Target: cyclase from Lysobacter sp. MHNEYIQVRYRVRDYARWRAVFDDDTVHQRKADVFVRHVLHDEKDPNQITLIAQIKNRAGPVSLSRRKNLDELIEKAGVLRDTVRYRWLGER

Starting nanobody, numbered sequentially along its chain: QVQLQESGGGLVQAGGSLRLSCAASGSISNVDGMGWYRQAPGKEREFVAAILIDGSAYYADSVKGRFTISRDNAKNTVYLQMNSLKPEDTAVYYCAVERLWKTRPDYWGQGTQVTVSS

Predicted structure:
Amino acid sequence: MHNEYIQVRYRVRDYARWRAVFDDDTVHQRKADVFVRHVLHDEKDPNQITLIAQIKNRAGPVSLSRRKNLDELIEKAGVLRDTVRYRWLGER
Amino acid sequence: QVQLQESGGGLVQAGGSLRLSCAASGSISNVDGMGWYRQAPGKEREFVAAILIDGSAYYADSVKGRFTISRDNAKNTVYLQMNSLKPEDTAVYYCAVERLWKTRPDYWGQGTQVTVSS
Repeated sequence: MHNEYIQVRYRVRDYARWRAVFDDDTVHQRKADVFVRHVLHDEKDPNQITLIAQIKNRAGPVSLSRRKNLDELIEKAGVLRDTVRYRWLGER
Repeated sequence: QVQLQESGGGLVQAGGSLRLSCAASGSISNVDGMGWYRQAPGKEREFVAAILIDGSAYYADSVKGRFTISRDNAKNTVYLQMNSLKPEDTAVYYCAVERLWKTRPDYWGQGTQVTVSS
């Protein structure tokens, strides 16, 4: 089990639409050594998403962000780009 | 504000090697690493390599096994060692800061020309 994590937060237009796209992308996440452990939403706003993923290193999430079809995936999932926030988390 | 200074470009025969340098100065907070991009004549600028703050590196498929990115933390300098150069590597090489969701960096260095002759 790896001791490094990334927290990613963003808003989506529609949770169900986003979830279908997210679930379909699981194989690519695993190939990048990104293992989503929690899929959370705000209690009062189900379209405000928080993900906590275990990572091997920072190159994993970076490789996912450099995919050719990233813009298409973001639009398909309905992610509001200007709301995306992230933090690198680790255990010491 | 980050300032980036590329150097090390030049003319080399196919199969040869070059080492590019990028010295960064100024405020570099809130970045995930540094990277190299290149632009060949008549083509769009493309990603080449990045080195992240944790020391991990990511390469474009076209340069894997031939190029190595490294960092000198004391000098805030990133290097791109380019081996087994091919004519298709001919391009202006640009240094940029890396941020996860900023896949198209807002700021670049002036670039350094690499020309690989057959």

All structures and effects described here are computed predictions, untested by experiment.

## Step 1: positions 56 and 100

Q: What does Ser56→Asp + Leu100→Phe do to the binder?

A: Predicted binding is far weaker, and no reliable complex emerges. Originally, CDR2's Ser56 hydrogen-bonds to the backbone of target Ala59, while CDR3's Leu100 rests against target Pro61, Val62, Tyr86 and Trp88. Either the new charge or the bulkier ring could be responsible.

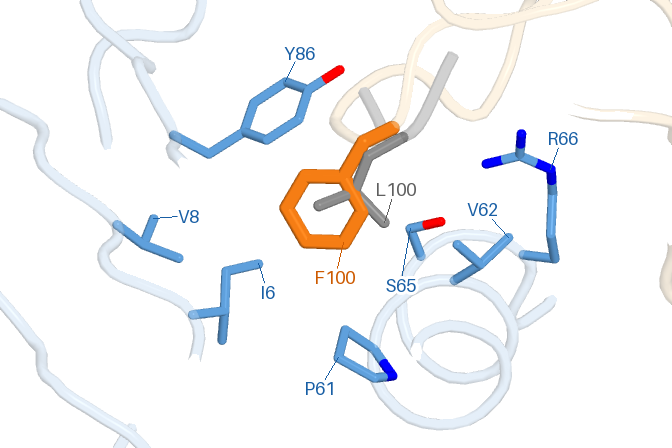
Leu100→Phe near target Pro61, Val62 and Tyr86, with the old side chain gray, the new one orange and target residues blue. Dashes in these pictures mark polar contacts in a single prediction; the discussion ignores those that don't recur across predictions.

## Step 2: positions 100 and 102

Q: How does Leu100→Ile + Lys102→Ile in CDR3 fare?

A: The predicted binding is much weaker, with the pose uncertain. Lys102 only grazes target Arg66, so suspicion falls on Leu100, whose patch may not accommodate isoleucine's earlier branching. Neither mutation is tested alone.

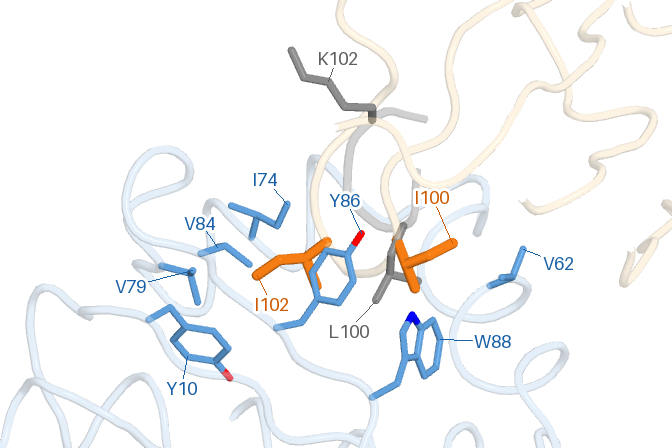
Leu100→Ile + Lys102→Ile, with target residues including Val62, Tyr86 and Trp88.

## Step 3: positions 32, 53 and 99

Q: What follows from Asp32→Met + Ile53→Gln + Arg99→Tyr, one mutation per CDR?

A: Much weaker binding is predicted, without a dependable placement. Ile53 and Arg99 make little contact, but CDR1's Asp32 hydrogen-bonds to target Tyr86 and Trp88. Methionine is a poor substitute for a carboxylate, which may explain the loss.

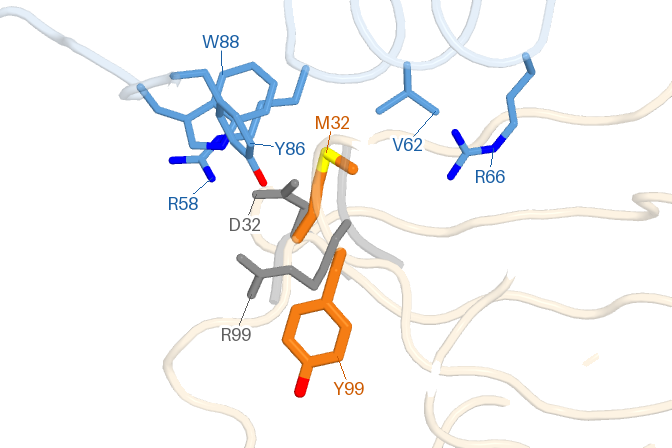
Asp32→Met + Arg99→Tyr, laid onto the earlier pose near target Arg66, Tyr86 and Trp88.

## Step 4: the same positions

Q: And Asp32→Leu + Ile53→Gln + Arg99→Gln?

A: Again, predicted binding is far weaker and the pose unresolved. Leucine's side chain cannot accept Asp32's hydrogen bonds, although Gln53, shared with step 3, is also a possible cause.

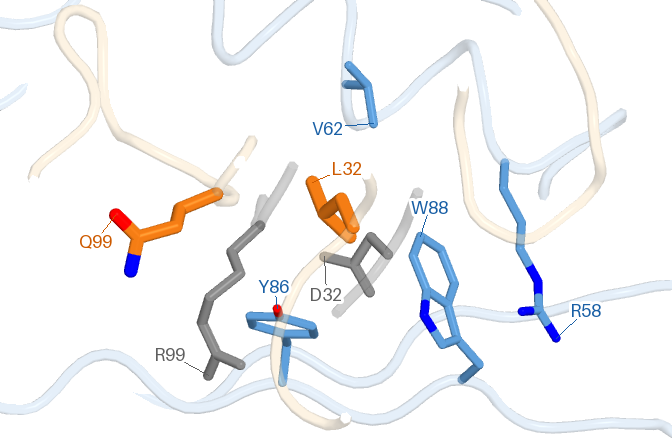
Asp32→Leu + Arg99→Gln, with target Arg58, Val62, Tyr86 and Trp88.

## Step 5: position 57

Q: What is the effect of Ala57→Thr in CDR2?

A: Binding is predicted to be far weaker, and the binder cannot be placed with confidence. Ala57 merely brushes target Ala59, so the contacts do not explain this.

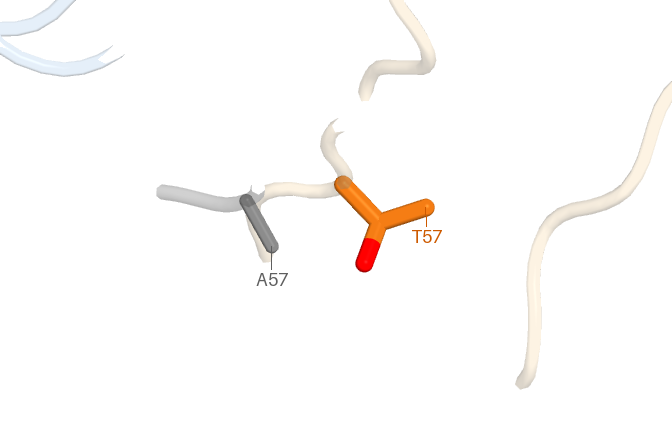
Ala57→Thr, with no target residue close enough to draw.

## Step 6: position 58

Q: How does the design respond to Tyr58→Lys in CDR2?

A: Predicted binding becomes much weaker, with no trustworthy pose. Tyr58 lies against target Ser63 and Arg66. Lysine removes that ring and would bring a positive charge near the arginine, probably causing repulsion.

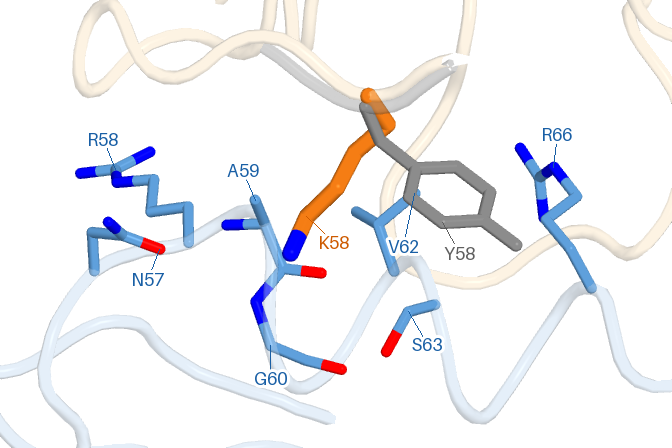
Tyr58→Lys, laid onto the earlier pose near target Val62, Ser63 and Arg66.

## Step 7: positions 58 and 103

Q: What about Tyr58→Asp + Thr103→Ser?

A: Predicted binding is far stronger, and this variant replaces the starting design as the current lead. Asp58 trades the ring's packing for a salt bridge with target Arg66, which already pairs with binder Glu98. In CDR3, Ser103 meets target Leu70, whereas threonine only skimmed target Ser65 and Arg66.

Binder Trp101, previously against target Val84 and Tyr86, also reaches Val8 and Tyr10, and its backbone hydrogen-bonds to Ser65. Given step 6, charge pairing is an attractive explanation, but Ser103 may share the credit.

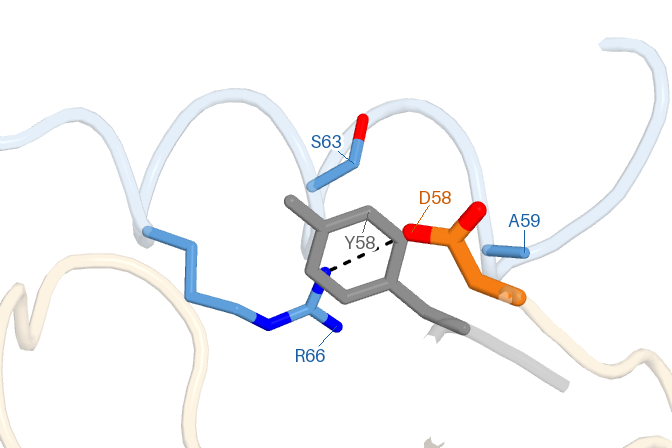
Tyr58→Asp, with target Ala59, Ser63 and Arg66.

## Step 8: positions 31, 34 and 57

Q: How does Val31→Ile + Met34→Ile + Ala57→Thr compare with the current lead?

A: Stronger binding is predicted, and all three mutations carry forward. CDR1 positions 31 and 34 have no steady target contact before or after, and position 57 still just brushes target Ala59. Binder Asp54 is no longer close to target Glu4, perhaps easing repulsion indirectly. Thr57 fared badly in step 5, so its effect seems to depend on the surrounding sequence.

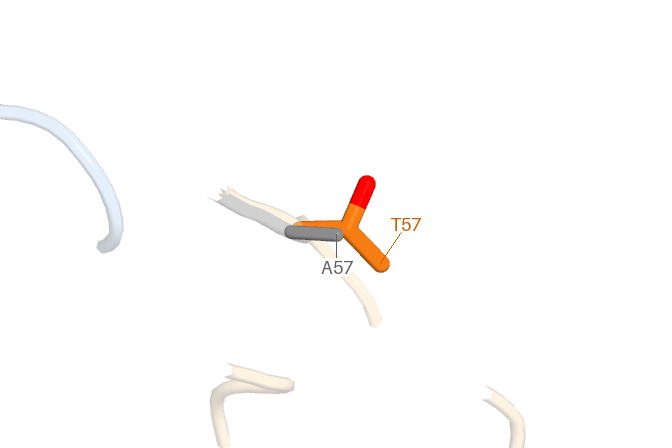
Ala57→Thr, with no target residue near enough to show.

## Step 9: positions 32, 52 and 103

Q: What happens with Asp32→Ala + Leu52→Tyr + Ser103→Val?

A: The variant has far weaker predicted binding. Ala32 still touches target Trp88 but loses the hydrogen bonds to it and Tyr86. CDR2's Tyr52 keeps leucine's packing on target Arg58, Ala59 and Val62 and adds a hydrogen bond to Arg66, while Val103 retains target Leu70.

Elsewhere, binder Asn30 picks up target Tyr86, but Ser56 loses its hydrogen bond and Asp54 again approaches target Glu4. Removing Asp32 is a plausible, though not isolated, cause.

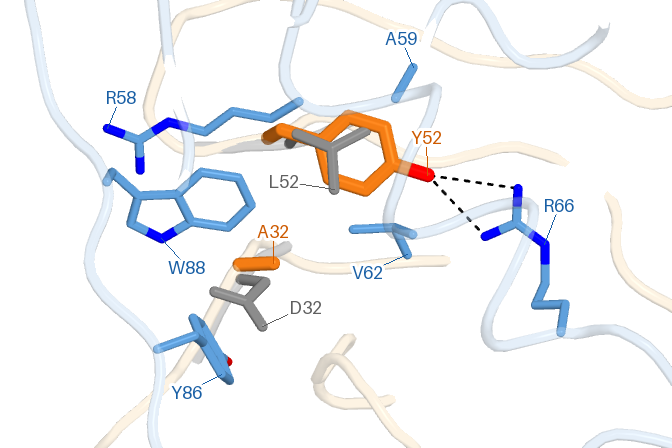
Leu52→Tyr + Asp32→Ala, with target residues including Val62, Arg66, Tyr86 and Trp88.

## Step 10: positions 52 and 100

Q: What does Leu52→Phe + Leu100→Met change?

A: Predicted binding is weaker. The pose shifts, and Phe52 leaves target Arg58, Ala59 and Val62 for Arg66. Met100 keeps leucine's partners and adds contact with target Ser65 and a backbone hydrogen bond to Tyr86. However, binder Asp32 loses target Trp88, and framework Phe47 loses target Arg66. The larger side chains may push the binder out of register.

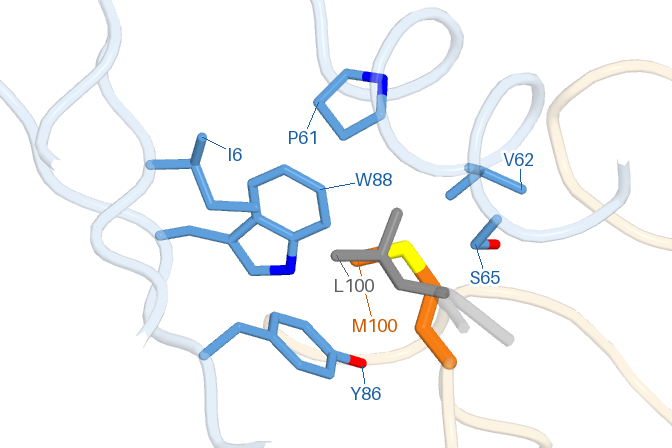
Leu100→Met, with target residues including Pro61, Ser65, Tyr86 and Trp88.

## Step 11: position 53

Q: What comes of Ile53→Thr in CDR2?

A: This mutation gives stronger predicted binding and joins the current lead. Isoleucine hardly reaches target Arg58, whereas threonine hydrogen-bonds to it. As the only change, it earns the credit, probably by supplying a hydroxyl while keeping a branched shape.

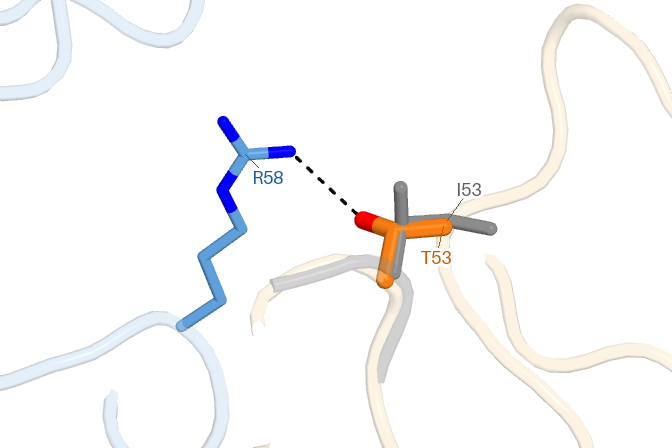
Ile53→Thr beside target Arg58.

## Step 12: positions 58, 99 and 101

Q: How does Asp58→Asn + Arg99→Gln + Trp101→Ile perform?

A: Binding is expected to be weaker. Asn58 touches target Ala59 but reduces the Arg66 salt bridge to a hydrogen bond. Position 99 stays peripheral. Ile101 keeps target Val84 and Tyr86 but gives up tryptophan's packing on Val8, Tyr10, Ile74 and Val79, and its backbone bond to Arg81. Both the lost charge and the underfilled hydrophobic pocket could contribute.

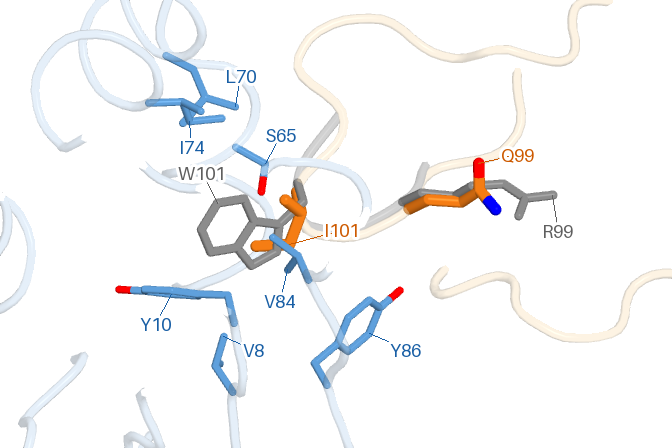
Trp101→Ile + Arg99→Gln, with target residues including Val8, Tyr10, Ile74 and Tyr86.

## Step 13: position 102

Q: Where does Lys102→Arg leave the design?

A: Predicted binding is essentially unchanged, so Lys102 stays. Both side chains are long and positive, and both only graze target Ser65 and Leu70, apparently leaving little to gain or lose.

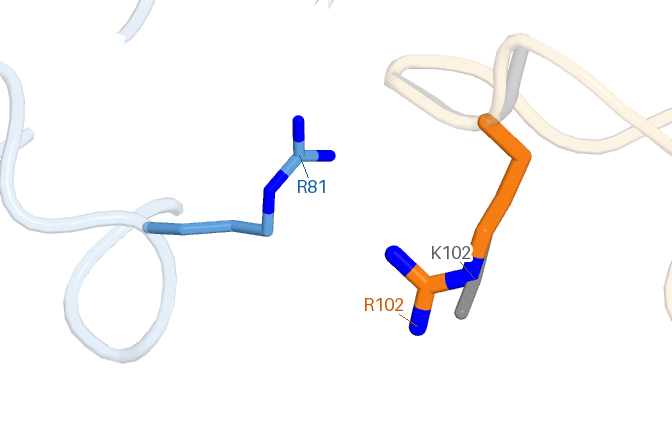
Lys102→Arg near target Arg81.

## Step 14: positions 56 and 100

Q: What is the result of Ser56→Leu + Leu100→His?

A: The prediction is for far weaker binding. Leu56 still meets target Asn57 but has no hydroxyl for the Ala59 backbone. His100 gains target Ile6 and a hydrogen bond to the Pro61 backbone, yet loses Val62. Binder Asp54 swaps its bond to target Arg58's backbone for a salt bridge with that residue. The new contacts seemingly cannot offset the missing hydroxyl, a polar ring in a hydrophobic patch, or both.

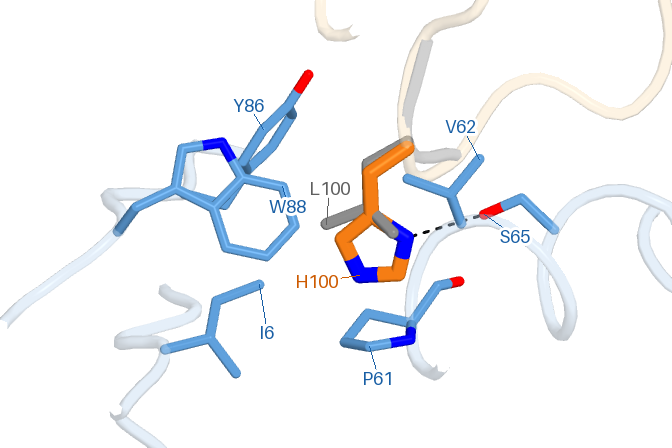
Leu100→His, with target residues including Ile6, Pro61, Val62 and Trp88.

## Step 15: positions 57 and 58

Q: How about Thr57→Ala + Asp58→Leu?

A: Predicted binding comes out weaker. Position 57 remains marginal, while Leu58 exchanges the salt bridge to target Arg66 for packing on Val62 and Ser63. The backbone of binder Arg99 and Leu100 gains hydrogen bonds, but Phe47 loses target Arg66 and Trp101 loses target Val8 and Tyr10. This again suggests that position 58 benefits from a negative charge.

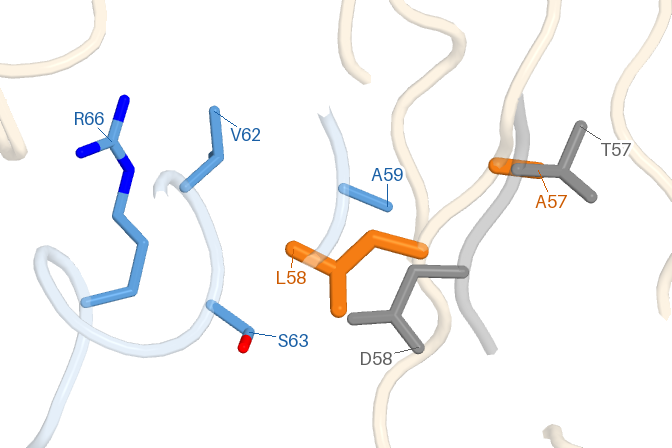
Asp58→Leu + Thr57→Ala, with target Ala59, Val62, Ser63 and Arg66.

## Step 16: positions 32 and 102

Q: What does Asp32→Leu + Lys102→Thr do?

A: It makes predicted binding much weaker. Leu32 rests on target Val62 and Trp88 without aspartate's hydrogen bonds, while Thr102 stays peripheral. Binder Trp101 loses target Tyr10 and Val79, and Asp54 nears target Glu4. Every variant lacking Asp32 fares badly, which implicates that loss, although it is never tested alone.

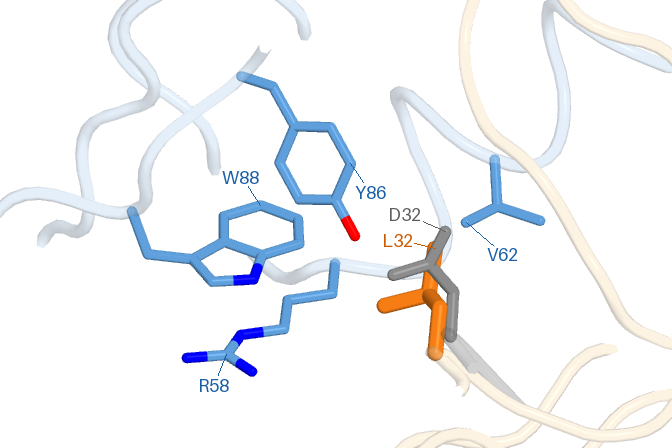
Asp32→Leu, with target Arg58, Val62, Tyr86 and Trp88.

## What the predictions favor

The best design comes from step 11 and carries Val31→Ile + Met34→Ile + Ile53→Thr + Ala57→Thr + Tyr58→Asp + Thr103→Ser. Its interface is confidently modelled, with far stronger predicted binding than the start.

Final sequence: QVQLQESGGGLVQAGGSLRLSCAASGSISNIDGIGWYRQAPGKEREFVAAILTDGSTDYADSVKGRFTISRDNAKNTVYLQMNSLKPEDTAVYYCAVERLWKSRPDYWGQGTQVTVSS

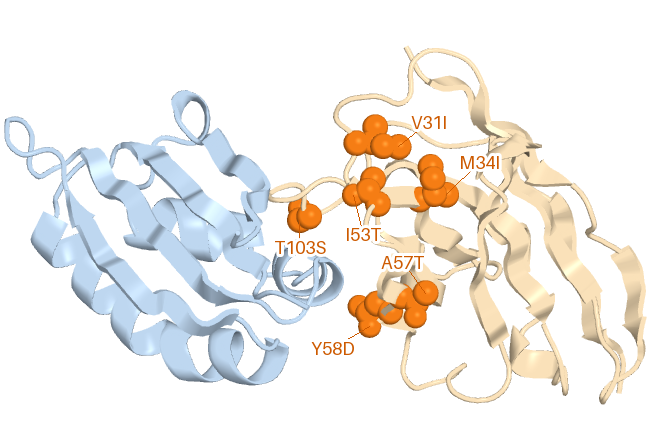
The final complex, with the target pale blue, the binder pale orange and side chains that differ from the start as orange spheres.

The predictions favor a hydrophobic center: a large aromatic at binder position 101, reaching target Val8, Tyr10, Ile74, Val79, Val84 and Tyr86, with leucines at 52 and 100 flanking target Val62. Framework Phe47 adds packing on target Arg66, and Ser103 on target Leu70.

Around this center, they favor matched polar groups. Binder Asp32 bonds to target Tyr86 and Trp88, Asp58 and Glu98 pair with target Arg66, and framework Glu44 pairs with target Lys68. Small hydroxyl side chains suit binder positions 53 and 56, facing target Arg58 and the Ala59 backbone.

They disfavor a positive charge at binder position 58. With less certainty, because the mutations come in combination, they also argue against neutralizing Asp58, making positions 32 or 56 nonpolar, shrinking Trp101, and replacing Leu52 or Leu100.